# Reworking an antibody Fv against a Chloroflexota cupin domain

The starting design is an antibody Fv modelled against a strand-rich patch of a cupin domain-containing protein from a Chloroflexota bacterium. Every structure and outcome here comes from computation, and none has been checked at the bench.

Target: MTGSNERLETSAWINPRQIAAAANVNGAVWSLTSSDLNMNVVVISADTPIQRHLNREVDVVVIAVAGEGIVLVDEDEYRLNPQEVLVIPVGAWRSVRPAGTSFSYMTIHRRRAGLWPTRKQ

Starting design: VH: QVQLVQSGSEVKKPGASVKVSCKASGYNFKYSHISWVRQAPGQGLEWMGWIHIAIGLTKYGNNLQGRVTVTTDTSTATAYMEVRSLTSDDTAVYYCARLGTPQLISTKTVWGQGTLVTVSS VL: DVVMTQSPLSLPVTLGQPASISCRSSQSLVTSDGESLLNWFQQRPGQSPRRLIYKASERSSGVPDRFSGSGSGTTFTLKISRVEAEDVGIYYCMQNYQFPLTFGQGTKVEIK

Structure prediction before any mutation:
């Protein structure tokens, strides 16, 4: 078991669609954190959208996995079908909701600086 | 604030080509997309084409396919639209605009000021 | 191509009175989340178009509330509750449901 924020020592293989289909809850149903990357598989329903929020640290890659999603990025509204990718720039306000009953997607971004210990010189 | 500023009016002979420029400011041009719309005198709006700048994907109106080319120069934040083999039926005001698309289902619209192209013998 | 058909093509109006413009699409514009991807633009004489309405009923920022959009699927309406002199111009519907993007023929609004 790796601790949070450690270097990834071995390859990690997942099938995001299988992970999302097996989930019994909404939210981040699988996560990987390493010294370089944060990854999540997220499942949401119409009742539990991702509320509007700001990311001040990183760009975020969003990859649609199952269902259709509506992603608001500042004033722009994107419709994402499975296999489509949206990159949300740092500093943009975003929200995510399903177009239908549910939406599953994966997020990938670099390590957030505020989560890593600062080295002393 | 986003602005689209177009090149000046042009007078062309039948059989010539015209290339209209559209310079964007106040916007991240590389990750944007631009539509081109024309309006013949006393006539309605006709969508001509579109480019997704980051990936170079283009779409064109069916009546203009083959004569119209949309391109960009990201170093100058400028989009271009060229119409070849001009006829008098191509006399129109040509607009660049940021419009919604099937994937960008809503966005803040912006229109250039228009470029009159007159085709006469 | 999605054909957009407007009526009427010419609309003489009286100041202070309501006006209504219709637009019909040759196929449904409804997305999976129930929104219709239909826009209304206004073009005042000598000016570039500006958007009034998107997603059939959403008013763009800065557009007066006398403008409203309604409809879903294939049939859409733009209403002006009380026409003002500045409302003179040509009004276009446009769909962004699929490429190519297509406009209606336009409705010219003039004061009687």
């Amino acid at each position: 078991m790796t601790g949070s924020n450690e270097r990834l020592e071995t390859s990690a293989w997942i099938n995001p669609r299988q992970i999302a289909a097996a989930a019994n809850v909404n939210g981040a149903v699988w996560s990987l954190t390493s010294s370089d990357l944060n990854m999540n598989v997220v499942v949401i329903s119409a009742d539990t959208p991702i509320q509007r929020h700001l990311n001040r640290e990183v760009d975020v890659v969003v990859i649609a996995v199952a269902g259709e999603g509506i992603v608001l990025v500042d004033e722009d509204e994107y419709r994402l079908n499975p296999q489509e990718v949206l990159v949300i720039p740092v500093g943009a306000w975003r929200s995510v909701r399903p177009a239908g009953t549910s939406f599953s997607y994966m997020t990938i971004h670099r390590r957030r600086a505020g989560l890593w210990p600062t080295r002393k010189q | 604030q986003v602005q689209l500023v177009q090149s000046g009016s042009e007078v062309k002979k039948p059989g010539a080509s015209v290339k209209v420029s559209c310079k964007a400011s106040g916007y991240n041009f590389k990750y944007s997309h631009i539509s081109w719309v024309r309006q013949a005198p006393g006539q309605g709006l006709e969508w001509m084409g579109w480019i997704h700048i980051a990936i170079g994907l283009t779409k064109y109106g069916n009546n203009l396919q083959g004569r119209v080319t949309v391109t960009t120069d990201t170093s100058t934040a400028t989009a271009y639209m060229e119409v070849r083999s001009l006829t008098s039926d191509d006399t129109a005001v040509y607009y660049c605009a940021r419009l919604g698309t099937p994937q960008l289902i809503s966005t803040k619209t912006v229109w250039g000021q228009g470029t009159l192209v007159t085709v006469s013998s | 191509d999605v054909v957009m058909t407007q009526s009427p093509l010419s609309l003489p109006v009286t100041l202070g009175q309501p006006a209504s413009i219709s637009c019909r699409s040759s196929q449904s514009l409804v997305t999976s989340d129930g929104e219709s991807l239909l826009n209304w633009f206004q073009q005042r004489p000598g000016q570039s178009p500006r958007r009034l309405i998107y997603k059939a009923s959403e008013r763009s920022s800065g557009v007066p509330d006398r403008f409203s959009g309604s409809g879903s699927g294939t049939t859409f309406t733009l209403k002006i509750s009380r026409v003002e002199a500045e409302d003179v111009g040509i009004y276009y519907c446009m769909q962004n449901y699929q490429f190519p993007l297509t406009f209606g023929q336009g409705t010219k609004v003039e004061i009687k």

Numbering runs sequentially along each chain. CDR-H3 lies along a target strand, with heavy-chain Q103 hydrogen-bonded backbone to backbone with target R79, and heavy-chain I105 and S106 paired likewise with target E77. Heavy-chain L104 rests against target D76 and Y78, while heavy-chain T107 and R98 meet that aspartate through a hydrogen bond and a salt bridge, respectively.

In CDR-L1, light-chain T31 touches target R79 and light-chain S32 hydrogen-bonds to target E68. Light-chain D33 sits against target I70 and A99, forming a salt bridge with R97 while close to the like-charged E77. Light-chain K55, in CDR-L2, pairs with target E77 near the positive R97.

Each mutant is built on and compared with the reference, meaning the best design so far.

## Heavy-chain L104Y with light-chain T31N and S32I

This combination is predicted to be strongly deleterious. The model cannot place the mutant reliably, so there are no new contacts to inspect. The replacements add bulk beside target D76 and Y78, alter the side chain touching R79 and remove the hydroxyl that bonds to E68. Any of these could be responsible.

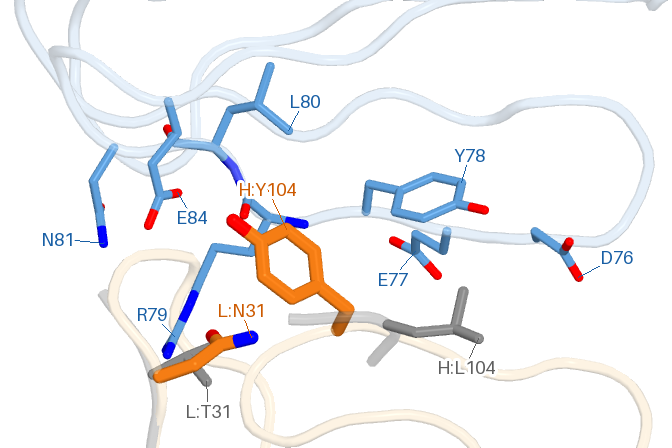
Heavy-chain L104Y and light-chain T31N, overlaid on the earlier pose near target D76, Y78 and R79, with old side chains gray, new ones orange and target residues blue. Here and below, any dashes link polar atoms that lie close in one sampled model; the discussion ignores those that don't recur across predictions.

## Heavy-chain S106L and T107R with light-chain S32L

Predicted binding is improved, and this mutant becomes the reference. Heavy-chain R107 lies against target E75 and makes a hydrogen bond involving the backbone with D76, plausibly a good setting for a long, positive side chain. Light-chain L32 trades the hydrogen bond to target E68 for packing against A99 and G100, whose small size may suit an approaching leucine.

There are losses too. Heavy-chain L106 only grazes target D76, giving up serine's bonds to E77, and heavy-chain R98 and L104 both lose contact with D76. Meanwhile, light-chain D33 is no longer close to target E77, and its salt bridge shifts to R79. The gain cannot be assigned to any one replacement.

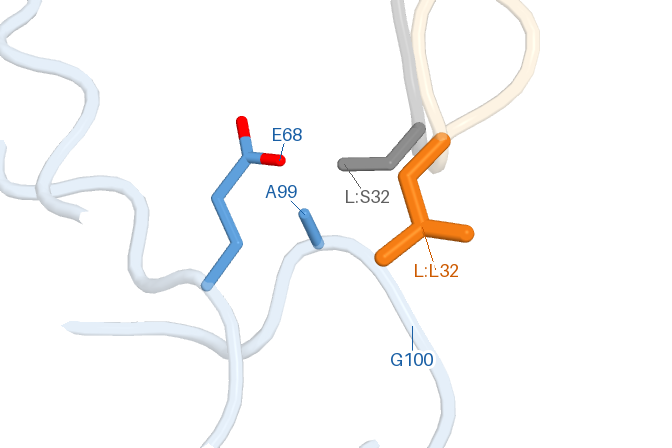
Light-chain S32L with target E68, A99 and G100.

## Heavy-chain L104Y and L106I with light-chain D33S

The calculation heavily disfavors this mutant, which has no dependable binding pose. Serine cannot supply the charge that light-chain D33 offers target R79. That is a plausible cost, but the heavy-chain replacements beside target Y78 and D76 may also contribute.

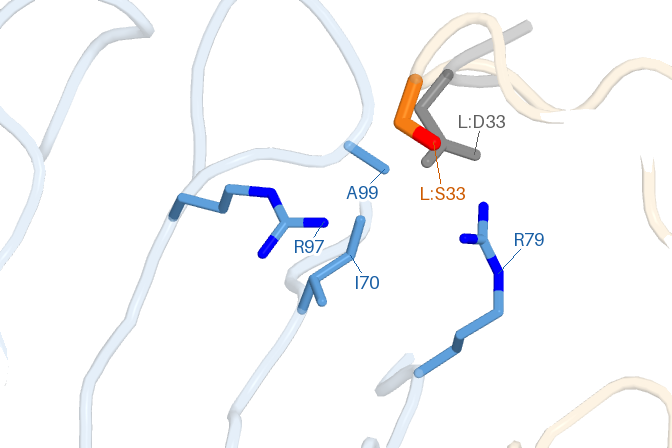
Light-chain D33S with target I70, R79, R97 and A99.

## Heavy-chain L104Y and I105R

The pair gives a much poorer predicted binder, with its placement unresolved. In the reference, heavy-chain L104 contacts target Y78, and heavy-chain I105 both touches E77 and pairs with its backbone. Arginine might seem a natural partner for that glutamate, but it gives up isoleucine's strand-favoring branched shape and adds positive charge near target R79 and R97. Its effect cannot be separated from the tyrosine's.

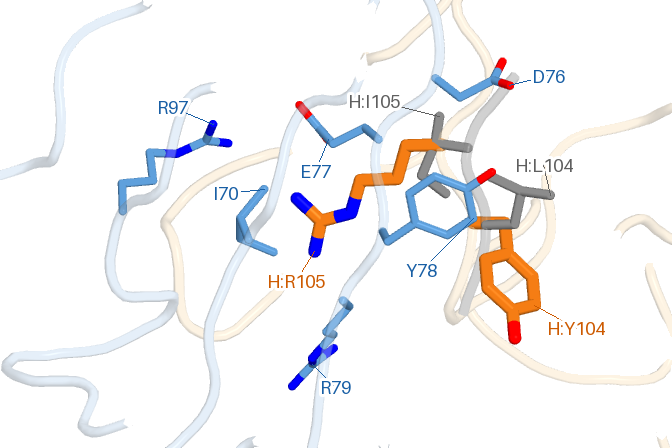
Heavy-chain I105R and L104Y with target E77, Y78, R79 and R97.

## Light-chain D33Y

On its own, this replacement sharply reduces predicted binding, and no trustworthy pose emerges. The aspartate fits against target I70 and A99 while forming a salt bridge with R79. Tyrosine is neutral and much larger, so lost charge, crowding or both could explain the result.

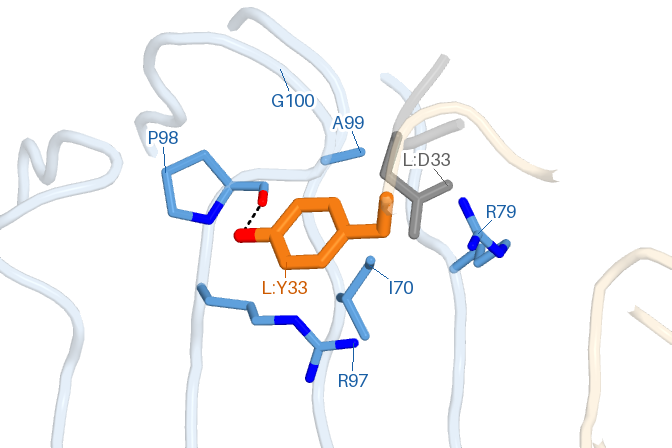
Light-chain D33Y with target I70, R79, R97 and A99.

## Heavy-chain L104F with light-chain L32E and D33N

This mutant is far inferior by the score, and its position on the target is uncertain. Asparagine keeps roughly the size of light-chain D33 but lacks the charge for the salt bridge to target R79. Light-chain E32 puts a carboxylate where leucine meets the uncharged target A99 and G100, and heavy-chain F104 changes the shape presented to Y78. Each is a possible liability.

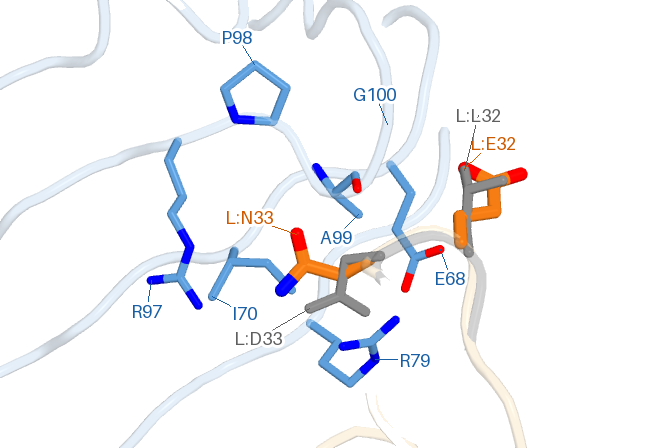
Light-chain D33N and L32E with target E68, R79, A99 and G100.

## Light-chain D33E

Conservative as it looks, this replacement is predicted to be highly deleterious. The model no longer settles on a pose, even though glutamate keeps the negative charge. Charge alone is therefore insufficient. Aspartate's shorter reach probably lets it meet target R79 while still fitting against I70 and A99.

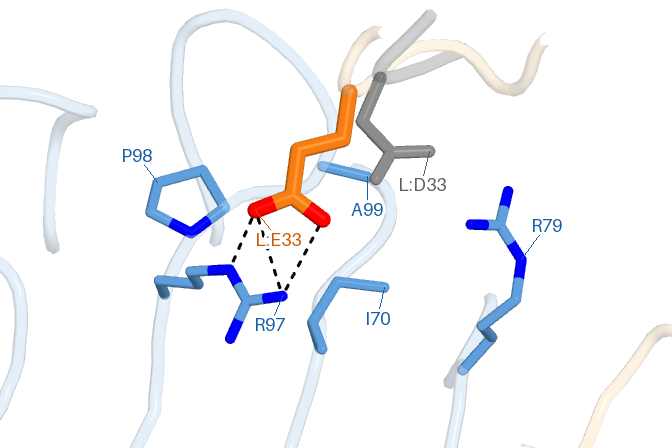
Light-chain D33E with target I70, R79, R97 and A99.

## Heavy-chain L104P and I105M with light-chain D33E

Predicted binding falls steeply, leaving no credible arrangement of the complex. Light-chain D33E has that effect by itself, so little can be learned about its companions. In principle, proline could distort the heavy-chain backbone beside target Y78, and methionine is more flexible than the isoleucine touching E77.

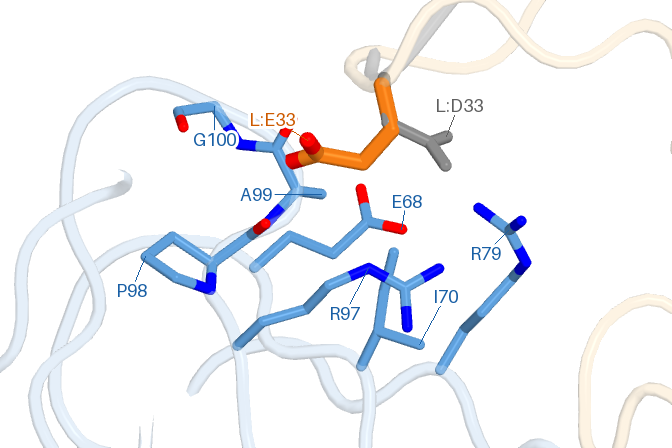
Light-chain D33E, overlaid on the earlier pose, with target I70, R79, R97 and A99.

## Light-chain T31G

The glycine mutant is a poorer predicted binder. Threonine rests against target R79, whereas glycine scarcely reaches it. Removing the side chain likely costs useful packing and may also loosen CDR-L1.

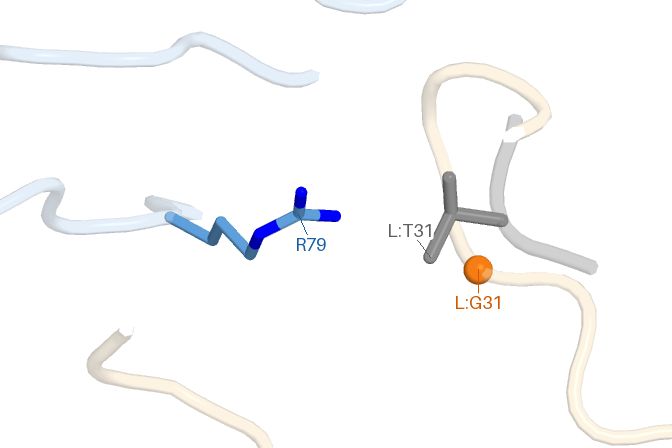
Light-chain T31G with target R79.

## Heavy-chain L106H with light-chain T31D and D33N

These replacements are strongly disfavored by the calculation, which yields no reliable pose. In effect, the negative charge moves from light-chain position 33 to 31, both neighbors of target R79. The new aspartate does not rescue this combination, although heavy-chain H106, replacing a leucine that only brushes target D76, complicates the reading.

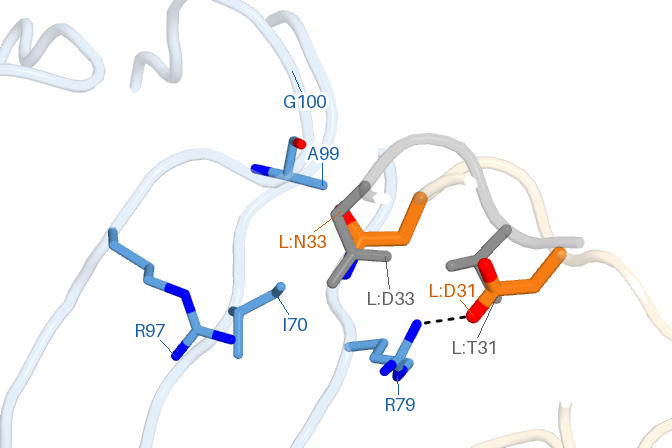
Light-chain D33N and T31D with target I70, R79, R97 and A99.

## Heavy-chain L104Y and R107L with light-chain L32I

The result is a far poorer predicted binder that the model cannot dock with confidence. Leucine at heavy-chain 107 removes the positive charge beside target E75 and D76, and isoleucine at light-chain 32 reshapes the surface offered to A99 and G100. Heavy-chain L104Y again accompanies a large drop, which makes it suspect, but it has not been tried alone.

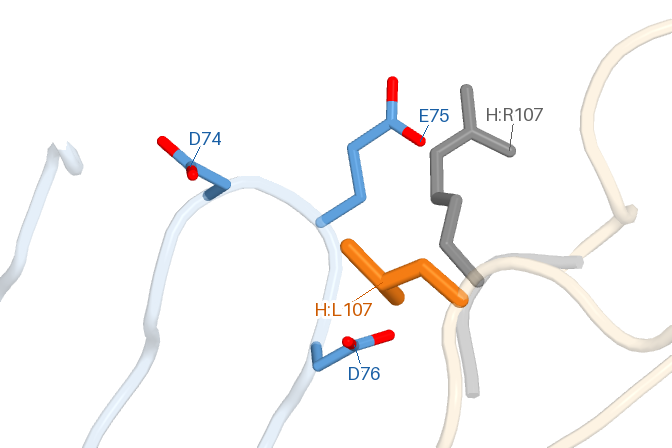
Heavy-chain R107L with target D74, E75 and D76.

## Heavy-chain A54L

This replacement is predicted to be beneficial and is carried forward into the new reference. Neither alanine nor leucine at this CDR-H2 position makes lasting contact with the target, so direct contacts do not explain the gain. An indirect effect on loop shape is possible.

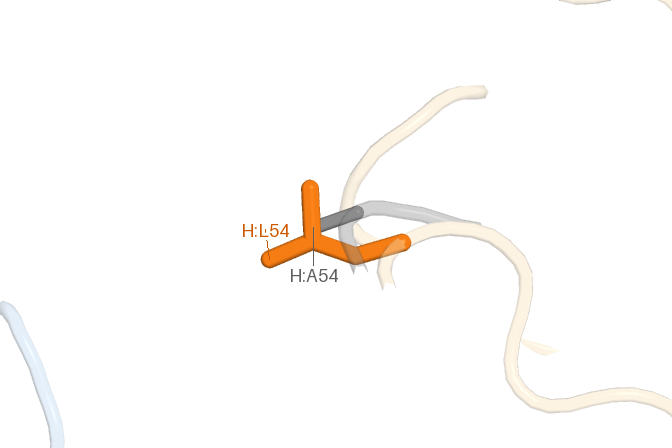
Heavy-chain A54L, with no target residue near enough to show.

## Light-chain D33Y with heavy-chain L54 in place

On the updated reference, tyrosine is again far inferior by the score, and the pose is again indeterminate. Here light-chain D33 forms salt bridges with both target R79 and R97 and touches I70 and A99, though it is also near the like-charged E77. Removing that possible repulsion apparently cannot make up for losing a compact partner for the arginines.

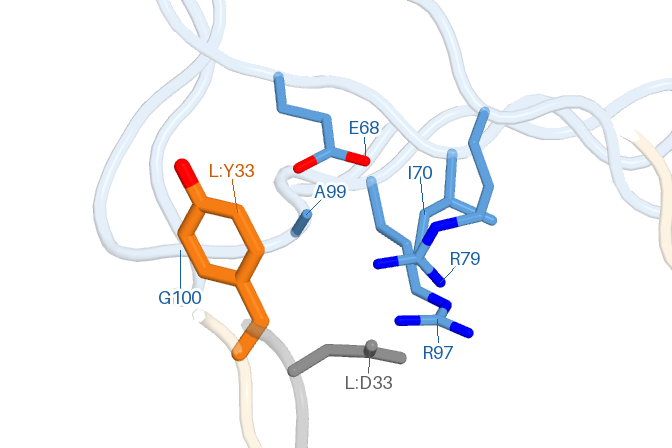
Light-chain D33Y with target I70, R79, R97 and A99.

## Heavy-chain Q103W

Predicted binding is reduced. The backbone hydrogen bond with target R79 survives, and tryptophan gains no new steady contact. The contacts leave the decline unexplained, though a large ring without a partner may be less comfortable here than a flexible, polar glutamine.

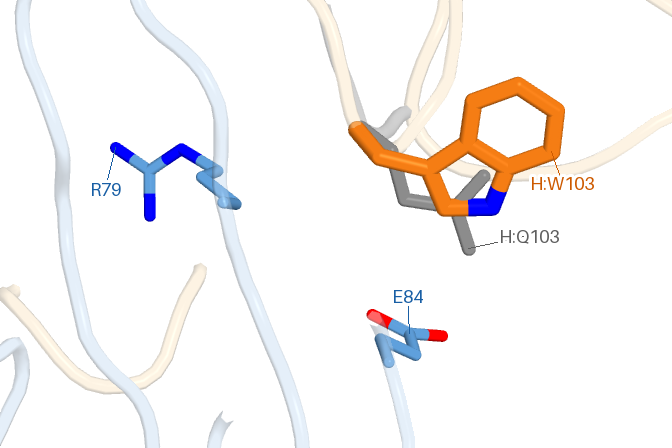
Heavy-chain Q103W with target R79 and E84.

## Heavy-chain I55A with light-chain S60D

Together these are superior by the score, and both enter the reference. Neither the CDR-H2 position nor the CDR-L2 position touches the target consistently, before or after. The pair trims a hydrophobic side chain and adds a negative charge, but which replacement helps, and why, is unresolved.

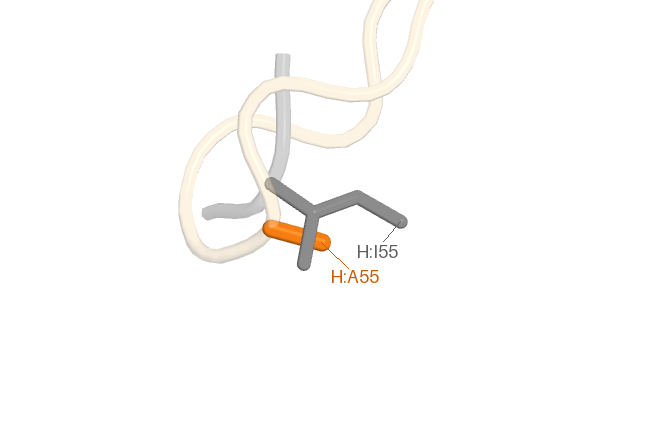
Heavy-chain I55A, with no target residue within drawing range.

## Light-chain S36N

This replacement is predicted to be essentially neutral and is not kept. Neither small polar side chain holds a contact with the target. The reference's hydrogen bond between light-chain T31 and target R79 disappears, suggesting that this bond is not decisive by itself.

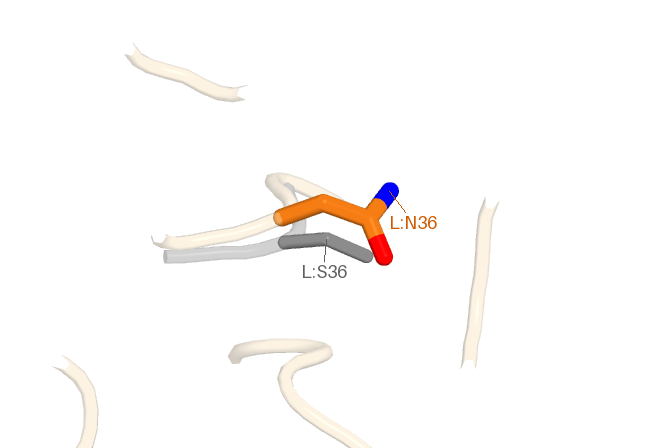
Light-chain S36N, with no target residue close enough to appear.

## Heavy-chain L104W

The calculation disfavors tryptophan here. Leucine contacts only target Y78, whereas tryptophan both touches and hydrogen-bonds to D76 and Y78. The ring can evidently be accommodated, but extra contacts do not make a better design. Strain or the cost of burying polar groups might offset them.

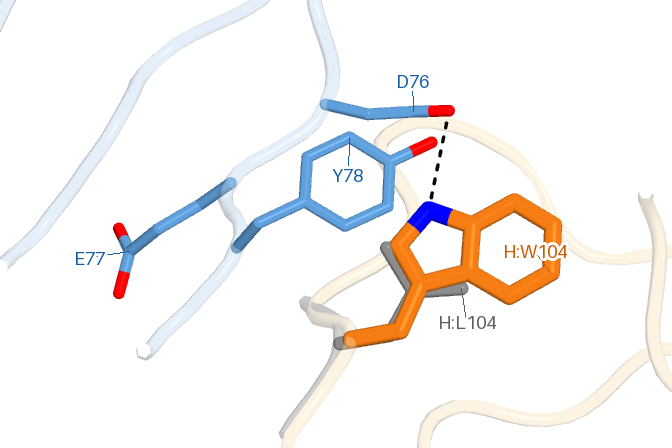
Heavy-chain L104W with target D76, E77 and Y78.

## The resulting design and what the target favors

The best design carries heavy-chain A54L, I55A, S106L and T107R with light-chain S32L and S60D. It is a much better predicted binder than the start, although confidence in its modelled interface is only moderate.

Final design: VH: QVQLVQSGSEVKKPGASVKVSCKASGYNFKYSHISWVRQAPGQGLEWMGWIHILAGLTKYGNNLQGRVTVTTDTSTATAYMEVRSLTSDDTAVYYCARLGTPQLILRKTVWGQGTLVTVSS VL: DVVMTQSPLSLPVTLGQPASISCRSSQSLVTLDGESLLNWFQQRPGQSPRRLIYKASERDSGVPDRFSGSGSGTTFTLKISRVEAEDVGIYYCMQNYQFPLTFGQGTKVEIK

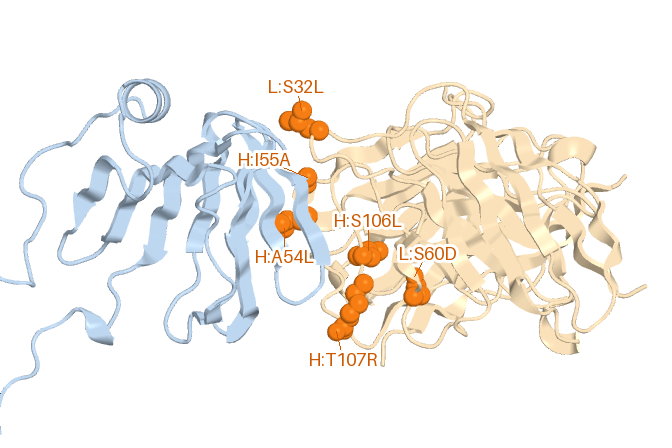
The final complex, with the target pale blue, the binder pale orange and side chains that differ from the start as orange spheres.

The predictions favor a CDR-H3 that pairs with the target strand, through the backbones of heavy-chain Q103 and I105 at target R79 and E77. Leucine is the preferred side chain among those tried at heavy-chain 104, against target Y78. Heavy-chain R107 ends up in a salt bridge with target E75, and light-chain K55 keeps its own with E77, so positive side chains appear to suit this acidic stretch.

The clearest predicted preference is for aspartate at light-chain 33, short and negative, against target I70 and A99 and paired with R79 and R97. Beside it, the calculations favor threonine at light-chain 31 to meet target R79. Leucine at light-chain 32 covers target A99 and G100, though its benefit, like that of heavy-chain L106 and R107, is seen only in combination. Heavy-chain L54, and heavy-chain A55 together with light-chain D60, are favored without any steady target contact.

The predictions argue against enlarging light-chain D33, even to glutamate, and every mutant that neutralizes it also fares badly. They likewise discourage glycine at light-chain 31 and tryptophan at heavy-chain 103 or 104.